The surface this binder covers is a helical stretch of its target, a hemerythrin-like domain-containing protein from Gammaproteobacteria, together with a short loop that joins two of the helices. Exposed leucine, methionine and tyrosine side chains lie there among charged ones. The binder is a minibinder of 75 residues.

Target sequence: MPILWRPQLTTGNDQIDQDHKYLFCIFNCIEMALSSPDQVKHIPLFFKQLLAYTDEHFVREEGIQLEIGYSGYLAHKMEHQRILERLQELNDKVQKIAASEQGLSAEILAEGGLDKHILALARSWIVDHVAKMDTGFLPYMKKNPSNFY

Starting binder sequence: MKESTRREAERLLRRLKRLYEENKDKMSERLREEFEFAIREIEKILRGEIEPTPKLMRSLRNLVADKARQAEALN

Modelled complex:
Amino acid sequence: MPILWRPQLTTGNDQIDQDHKYLFCIFNCIEMALSSPDQVKHIPLFFKQLLAYTDEHFVREEGIQLEIGYSGYLAHKMEHQRILERLQELNDKVQKIAASEQGLSAEILAEGGLDKHILALARSWIVDHVAKMDTGFLPYMKKNPSNFY
Amino acid sequence: MKESTRREAERLLRRLKRLYEENKDKMSERLREEFEFAIREIEKILRGEIEPTPKLMRSLRNLVADKARQAEALN
């Protein structure tokens, strides 16, 4: 099931909202590629992009949190590092399989549930992350220009 | 790094370590993790791995105040 961005998910910041929309799109591409045997060859590129963009996105969020003096800054940074560590671990596995003699296939991704781990991680952090931004960020962002960065 | 900033980071670190050690048995797993992470981040600052900008130092002062209140609530 694709993850769809909705207006209720706004953080009040244009750049962060664009980041979330892009991350949803990358995840949906990964989910679709995992469901189609002839598209799994694109997973290594999509996952590398997901990891790189997530890292860039977290840097932007942390900068805003510092700017506004958010007391939860370090707790959020801790969560961000855990997400990146998990994404890095899965990316390493995906890249290693893709570089092997057999290469990447739908059957290999299904062995040991790697496809399920990819989907579960990405969906879980996206949903939890966006929800936490709404409860901690939105009231502050409503008092600032939407292009605040 | 300015010497005054180094001294402040050292004071914040000592306070966090003391609060942690005195109260860790009463803390939730989440609270222990937050203390441990904050301690490591300040240690990175002291090692020169993270630049202690004024905004970061303000965030750390706010964090330590909040952690002190959370620890006090544990009795």

All structures and binding effects described here are predicted by computation, and none is an experimental finding.

The starting binder meets the target with its second and third helices. On the second, Phe37 lies against the target's Leu74, Lys77, Met78 and Gln81, and Glu34 touches the target's Ala75. Around them, the binder's Arg30, Glu33 and Glu41 form salt bridges with the target's Glu79, Arg82 and Lys77, respectively. On the third helix, Lys55 and Arg58 engage the target's Glu67, Leu56 rests on its Tyr73, and Leu60 and Leu63 meet its Leu74. Each variant is made from the best design so far and compared with it, and swaps always refer to binder residues.

The Ser59Asp variant's affinity for the target is estimated to be lower than that of the starting design. Ser59, on the third helix, only grazes the target's Leu66, Tyr70 and Tyr73. With aspartate, the model cannot place the binder reliably, so there are no new contacts to read. A plausible cause is the cost of stripping water from a charged group beside these largely nonpolar side chains. Serine stays for now.

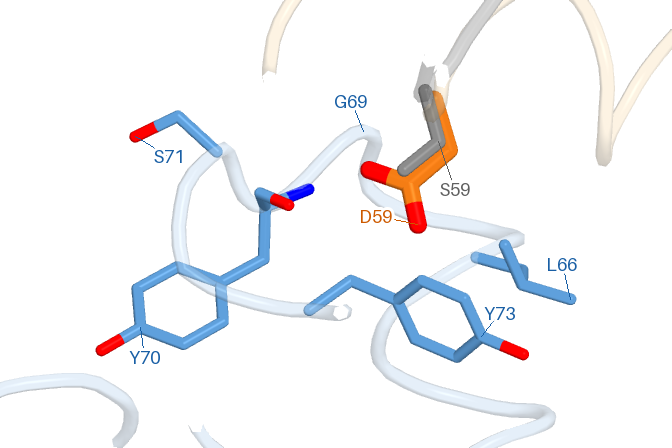
Ser59Asp, laid onto the earlier design's pose near the target's Leu66, Tyr70 and Tyr73, with the old side chain in gray, the new one in orange and target residues in blue. These views use one predicted model apiece and draw its polar contacts as dashes; the text goes by what most predictions agree on, which may be fewer bonds.

If you make Leu56Met, predicted binding goes down. Leu56, also on the third helix, sits against the ring of the target's Tyr73, while the methionine variant has no dependable docked arrangement. Both side chains are hydrophobic, so the difference may lie in shape: methionine is longer and more flexible, and gives up more freedom when it settles against a surface. Leucine is retained.

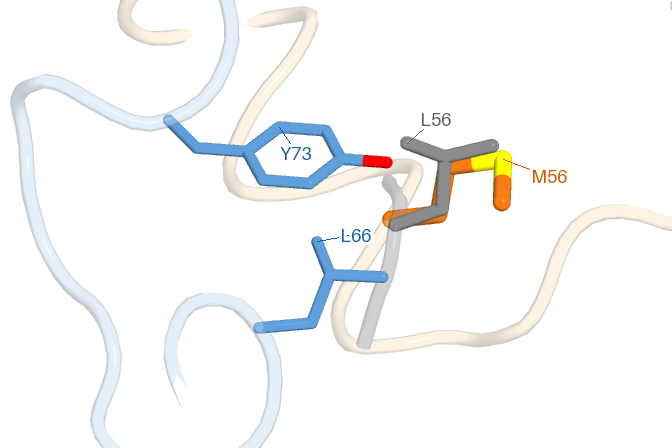
Leu56Met, with the target's Leu66 and Tyr73.

Consider Leu63Gly, which is predicted to improve binding greatly. The leucine, further along the third helix, presses against the target's Leu74, whereas glycine merely brushes the target's Ser71. Meanwhile the binder's Ser59 comes to rest on the target's Tyr73. Glycine usually destabilizes a helix, and here it also gives up a hydrophobic contact, so the likely explanation is that removing bulk lets the helix seat more closely. This variant becomes the best design so far.

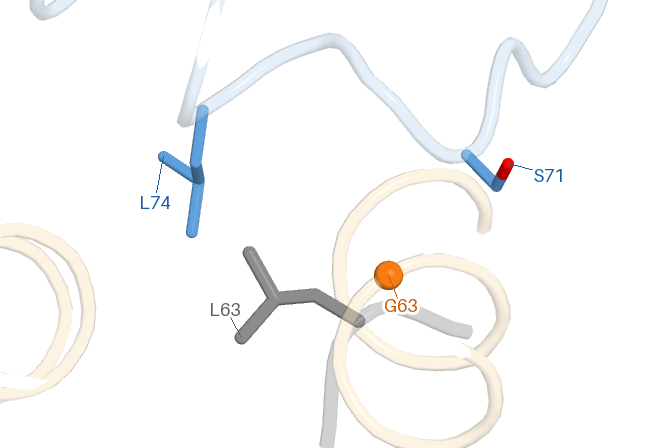
Leu63Gly, with the target's Ser71 and Leu74.

Variant Asn62His gives a predicted loss of affinity. Asn62 faces the target's loop from the third helix, hydrogen bonding to the backbone of Gly69 and leaning on Ser71. Histidine keeps both interactions and adds surface contact with Gly69, and the binder's Glu33 makes added contact with the target's Arg82. These contacts do not explain the loss, a reminder that touching more of the target need not help. Asparagine stays.

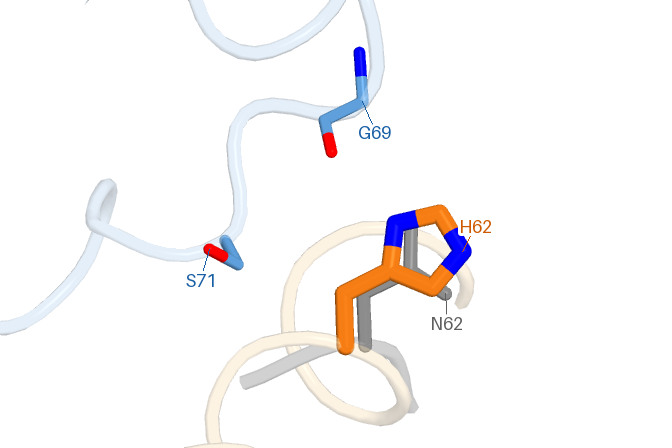
Asn62His, with the target's Gly69 and Ser71.

For Glu34Tyr + Asn62Arg + Gly63Asn, affinity is estimated to be lower than that of the best design so far. On the second helix, Glu34 now lies against the target's Ala75 and Met78, and tyrosine trades Met78 for Leu74. Arg62 keeps the hydrogen bond to the target's Gly69 but lets go of Ser71. Asn63 touches the target's Leu74 and hydrogen bonds to the backbone there and at Ser71, and the binder's Leu56 picks up the target's Leu66.

Against those gains, the binder's Arg30 and Glu33 lose their hold on the target's Met78, and Phe37 comes off Leu74. The larger side chains may be displacing the second helix, although no single swap can be blamed. None is kept.

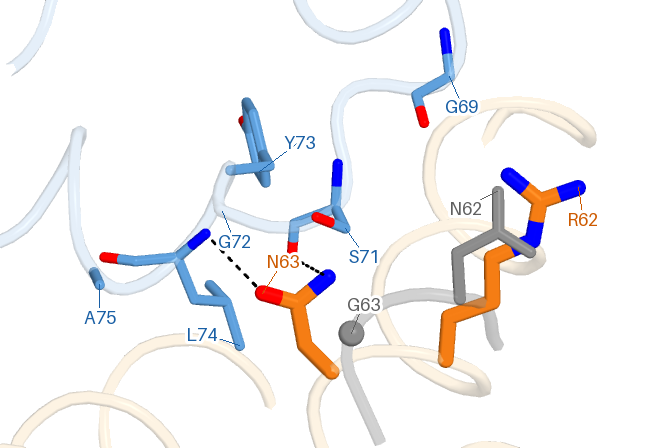
Gly63Asn and Asn62Arg, with the target's Gly69, Ser71 and Leu74.

Make Lys2Ser + Ser59Thr + Glu72Ala, and modelled binding goes up. Position 2, in a loop at the binder's start, and position 72, on its third helix, have no lasting contact with the target before or after. At position 59, serine touches the target's Tyr73, while threonine also reaches Leu66 and Gly69 and hydrogen bonds to the backbone of Leu66. Threonine keeps a hydroxyl and adds a methyl group, which suits a spot where backbone and nonpolar side chains meet. That makes it the likeliest contributor, but it is not tested alone. All three swaps are carried forward in the new best design so far.

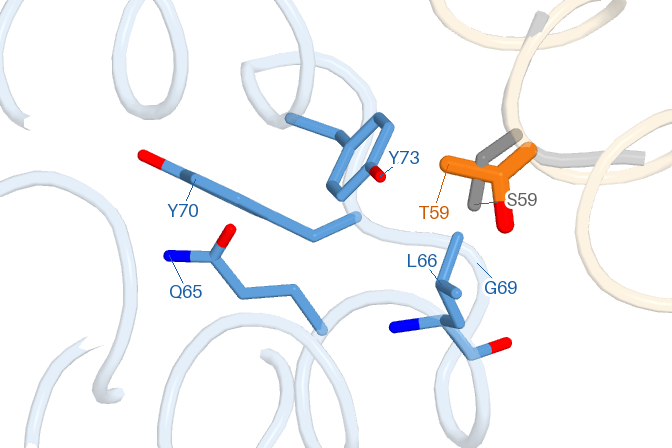
Ser59Thr, with the target's Leu66, Gly69 and Tyr73.

Consider Arg30Glu + Glu34Trp + Ala38Trp, which is predicted to impair binding greatly. All three positions are on the second helix. Arg30 lies against the target's Met78 and pairs with Glu79, though it also sits near the like charges of the target's Arg82 and Lys132. Glutamate in its place finds no stable partner. Trp34 keeps the target's Met78 and exchanges Ala75 for Leu74. Where Ala38 only skims the target's Leu74, Trp38 covers Tyr73, Leu74 and Lys77 and hydrogen bonds to the Leu74 backbone.

Elsewhere, the binder's Glu33 leaves the target's Met78, and the salt bridge from Glu41 to the target's Lys77 breaks. The new aromatic surface seems not to repay the lost charge pairs, though the swaps cannot be judged separately. The variant is set aside.

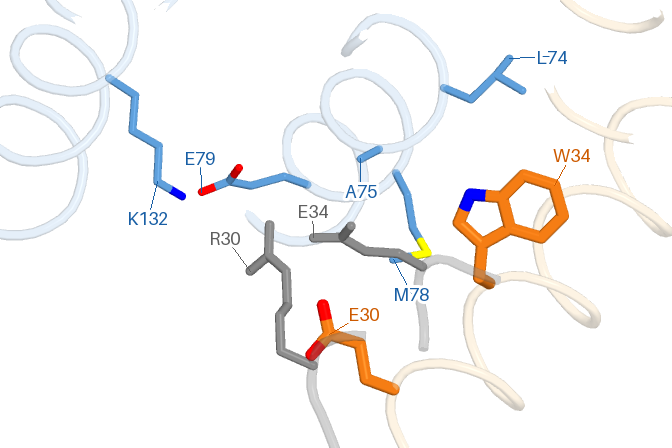
Arg30Glu and Glu34Trp, with the target's Leu74, Ala75, Met78 and Glu79.

Variant Arg30His + Phe37Ser + Asp66Thr brings a large predicted loss of affinity. Its placement on the target is too uncertain to describe, so we can only consider what is removed. Histidine is shorter than Arg30 and mostly uncharged, making it a poor partner for the target's Glu79. Serine lacks the ring that Phe37 spreads over the target's Leu74 and Met78. Threonine replaces the third helix's Asp66, which rests on the target's Ser71. Any of these could matter, and none is adopted.

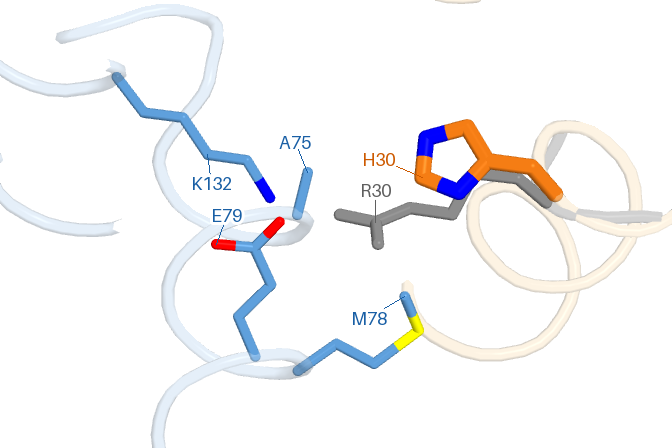
Arg30His, laid onto the earlier design's pose, with the target's Met78, Glu79 and Lys132.

The Asn62Thr variant's affinity is estimated to be far lower than that of the best design so far. Asparagine's hydrogen bond to the target's Gly69 and its contact with Ser71 both vanish, and threonine makes no steady replacement. The effect extends to the second helix, where Glu33 loses the target's Met78 and Glu41 loses its salt bridge to Lys77. Threonine is shorter and branches next to the backbone, so it may fail to reach the loop and leave the whole binder seated differently. Asn62 remains.

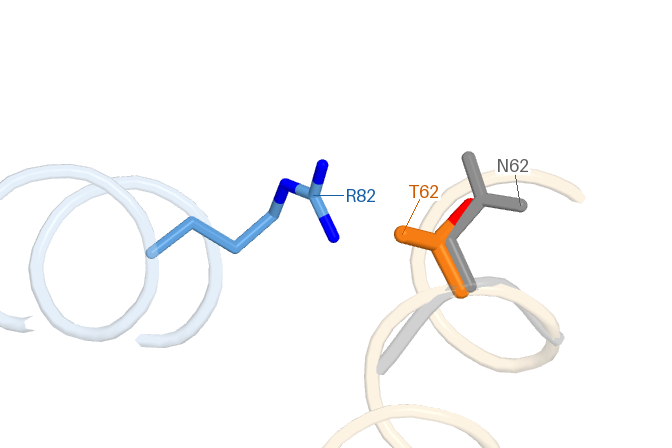
Asn62Thr, with the old binder laid onto the new pose and the target's Arg82 drawn.

If you make Arg58Lys, predicted binding stays about the same. From the third helix, Arg58 hydrogen bonds to the backbone of the target's Leu66 and Glu67, while lysine forms no persistent contact. Perhaps these bonds add little because water can satisfy the same groups, or perhaps keeping the positive charge is enough. With no clear gain, arginine is kept.

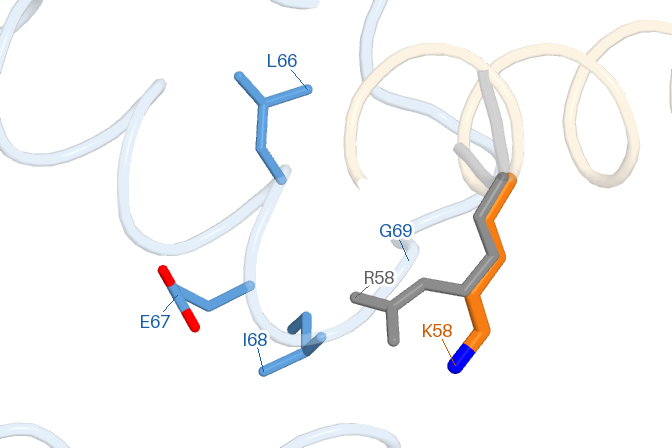
Arg58Lys, with the target's Leu66 and Glu67.

Consider Asp66Gln, which is expected to impair binding severely. The binder's Asp66 sits against Ser71 in the target's loop, and with glutamine no trustworthy complex emerges. The swap both lengthens the side chain and removes its charge, and either change could spoil the fit. The modest original contact does not by itself account for so large an effect. Aspartate stays.

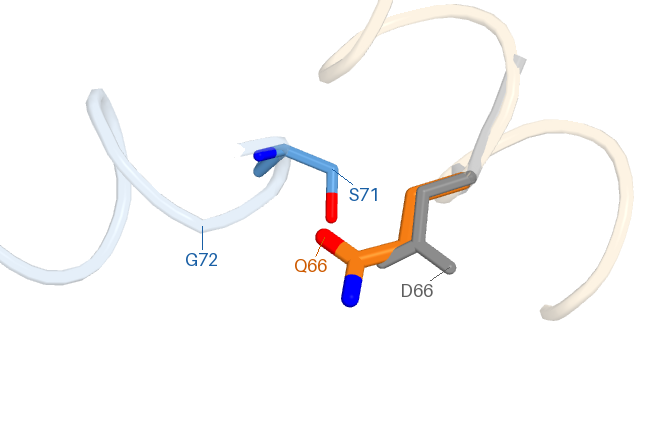
Asp66Gln, laid onto the earlier design's pose, with the target's Ser71 and Gly72.

Variant Glu34Arg shows a large predicted drop in affinity. Glu34 lies against the target's Ala75 and Met78 without forming a salt bridge, and the arginine variant cannot be docked with confidence. Arginine may be too long for the space. It also adds positive charge near the binder's own Arg30, facing a helix that carries the target's Lys77 and Arg82. Glutamate is retained.

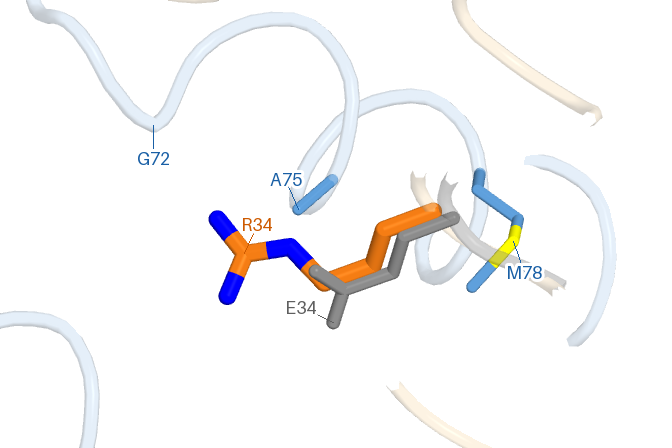
Glu34Arg, laid onto the earlier design's pose, with the target's Ala75 and Met78.

With Phe37Ile + Arg58Leu + Asn62Leu, affinity is estimated to fall far below that of the best design so far. The model settles on no reliable binding mode. Isoleucine is hydrophobic but lacks the broad, flat face that Phe37 offers the target's Leu74, Lys77, Met78 and Gln81. Neither leucine side chain can hydrogen bond to the target's backbone as Arg58 and Asn62 do. The earlier single swaps suggest that position 62 is the more sensitive of those two, but the loss cannot be apportioned. All three are dropped.

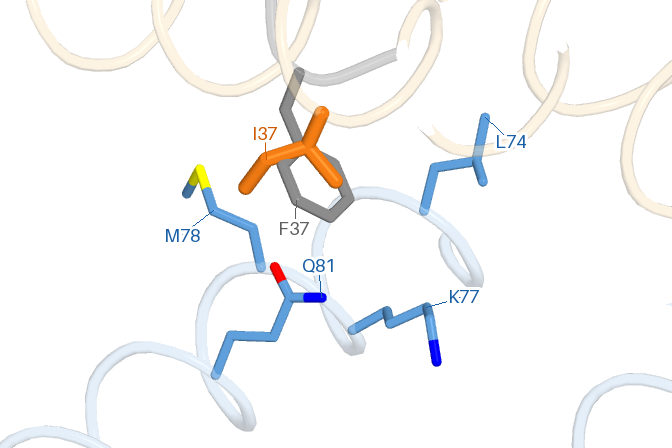
Phe37Ile, with the target's Leu74, Lys77, Met78 and Gln81.

Make Glu33Asp + Arg58His + Asp66Asn, and predicted binding goes down sharply. How this variant would sit on the target is unresolved. Glu33, on the second helix, touches the target's Met78 and pairs with Arg82, and aspartate keeps the charge with less reach. Histidine likewise has less reach than Arg58 toward the target's backbone. Asparagine keeps the shape of the binder's Asp66 beside the target's Ser71 but removes its charge. Chemically modest swaps can evidently be costly in combination, and these are not kept.

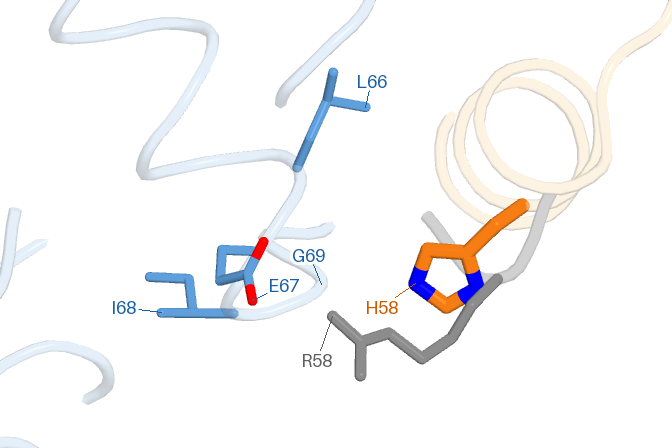
Arg58His, with the target's Leu66 and Glu67.

Consider Phe37Met + Thr59His + Gly63Leu, which is predicted to weaken binding greatly. No convincing arrangement is found for the complex. Methionine replaces the rigid ring of Phe37 with a flexible chain. Histidine puts a ring where Thr59 fits against the target's Leu66, Gly69 and Tyr73. Leucine restores the bulk at position 63, where glycine only just meets the target's Ser71. Crowding under the third helix would fit the earlier Leu63Gly result, though this variant does not isolate it. The best design so far is unchanged.

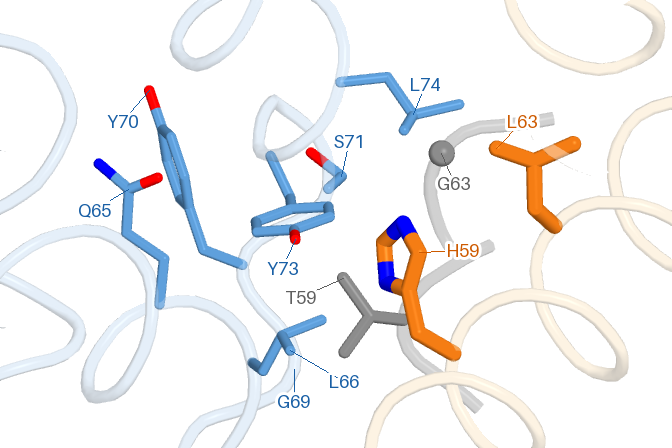
Thr59His and Gly63Leu, with the target's Leu66, Gly69, Ser71, Tyr73 and Leu74.

Variant Leu60Asp gives a large predicted loss of affinity. Leu60, on the third helix, makes a hydrophobic contact with the target's Leu74, and the aspartate variant's position on the target cannot be pinned down. A carboxylate facing leucine has no partner to replace the water it sheds, which probably explains the loss. Leucine stays.

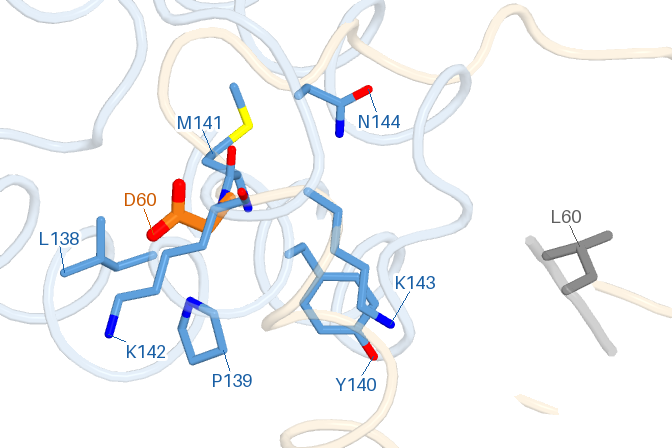
Leu60Asp, laid onto the earlier design's pose, with the target's Leu138 through Asn144 drawn.

The best design overall carries Lys2Ser + Ser59Thr + Leu63Gly + Glu72Ala. Its predicted binding is far better than that of the starting design, and its interface is modelled with confidence.

Final binder sequence: MSESTRREAERLLRRLKRLYEENKDKMSERLREEFEFAIREIEKILRGEIEPTPKLMRTLRNGVADKARQAAALN

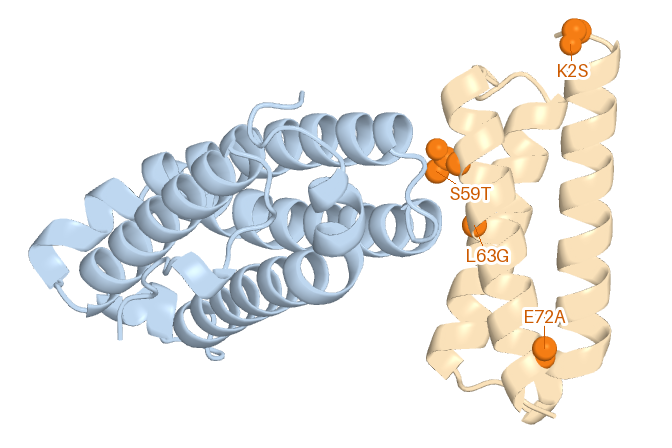
The whole final complex, with the target in pale blue, the binder in pale orange and the side chains that differ from the start as orange spheres.

The predictions favor a binder that covers the target's Tyr73, Leu74 and Met78 with well-fitted hydrophobic side chains: leucine at positions 56 and 60, and phenylalanine at 37, though that ring is only ever replaced alongside other swaps. Around this patch, the favored design keeps Glu34 against the target's Ala75 and Met78. It also uses Arg30, Glu33, Glu41 and Lys55 to pair with the target's Glu79, Arg82, Lys77 and Glu67, respectively.

Near the target's loop, the predictions favor compact residues: glycine at binder position 63, asparagine at 62 to bond with the Gly69 backbone, aspartate at 66 beside Ser71, and probably threonine at 59. Position 58 accepts arginine or lysine. They argue against aspartate at 59 or 60, arginine at 34, bulk at 63, and large side chains that gain contacts of their own while pulling the second helix away from its existing partners.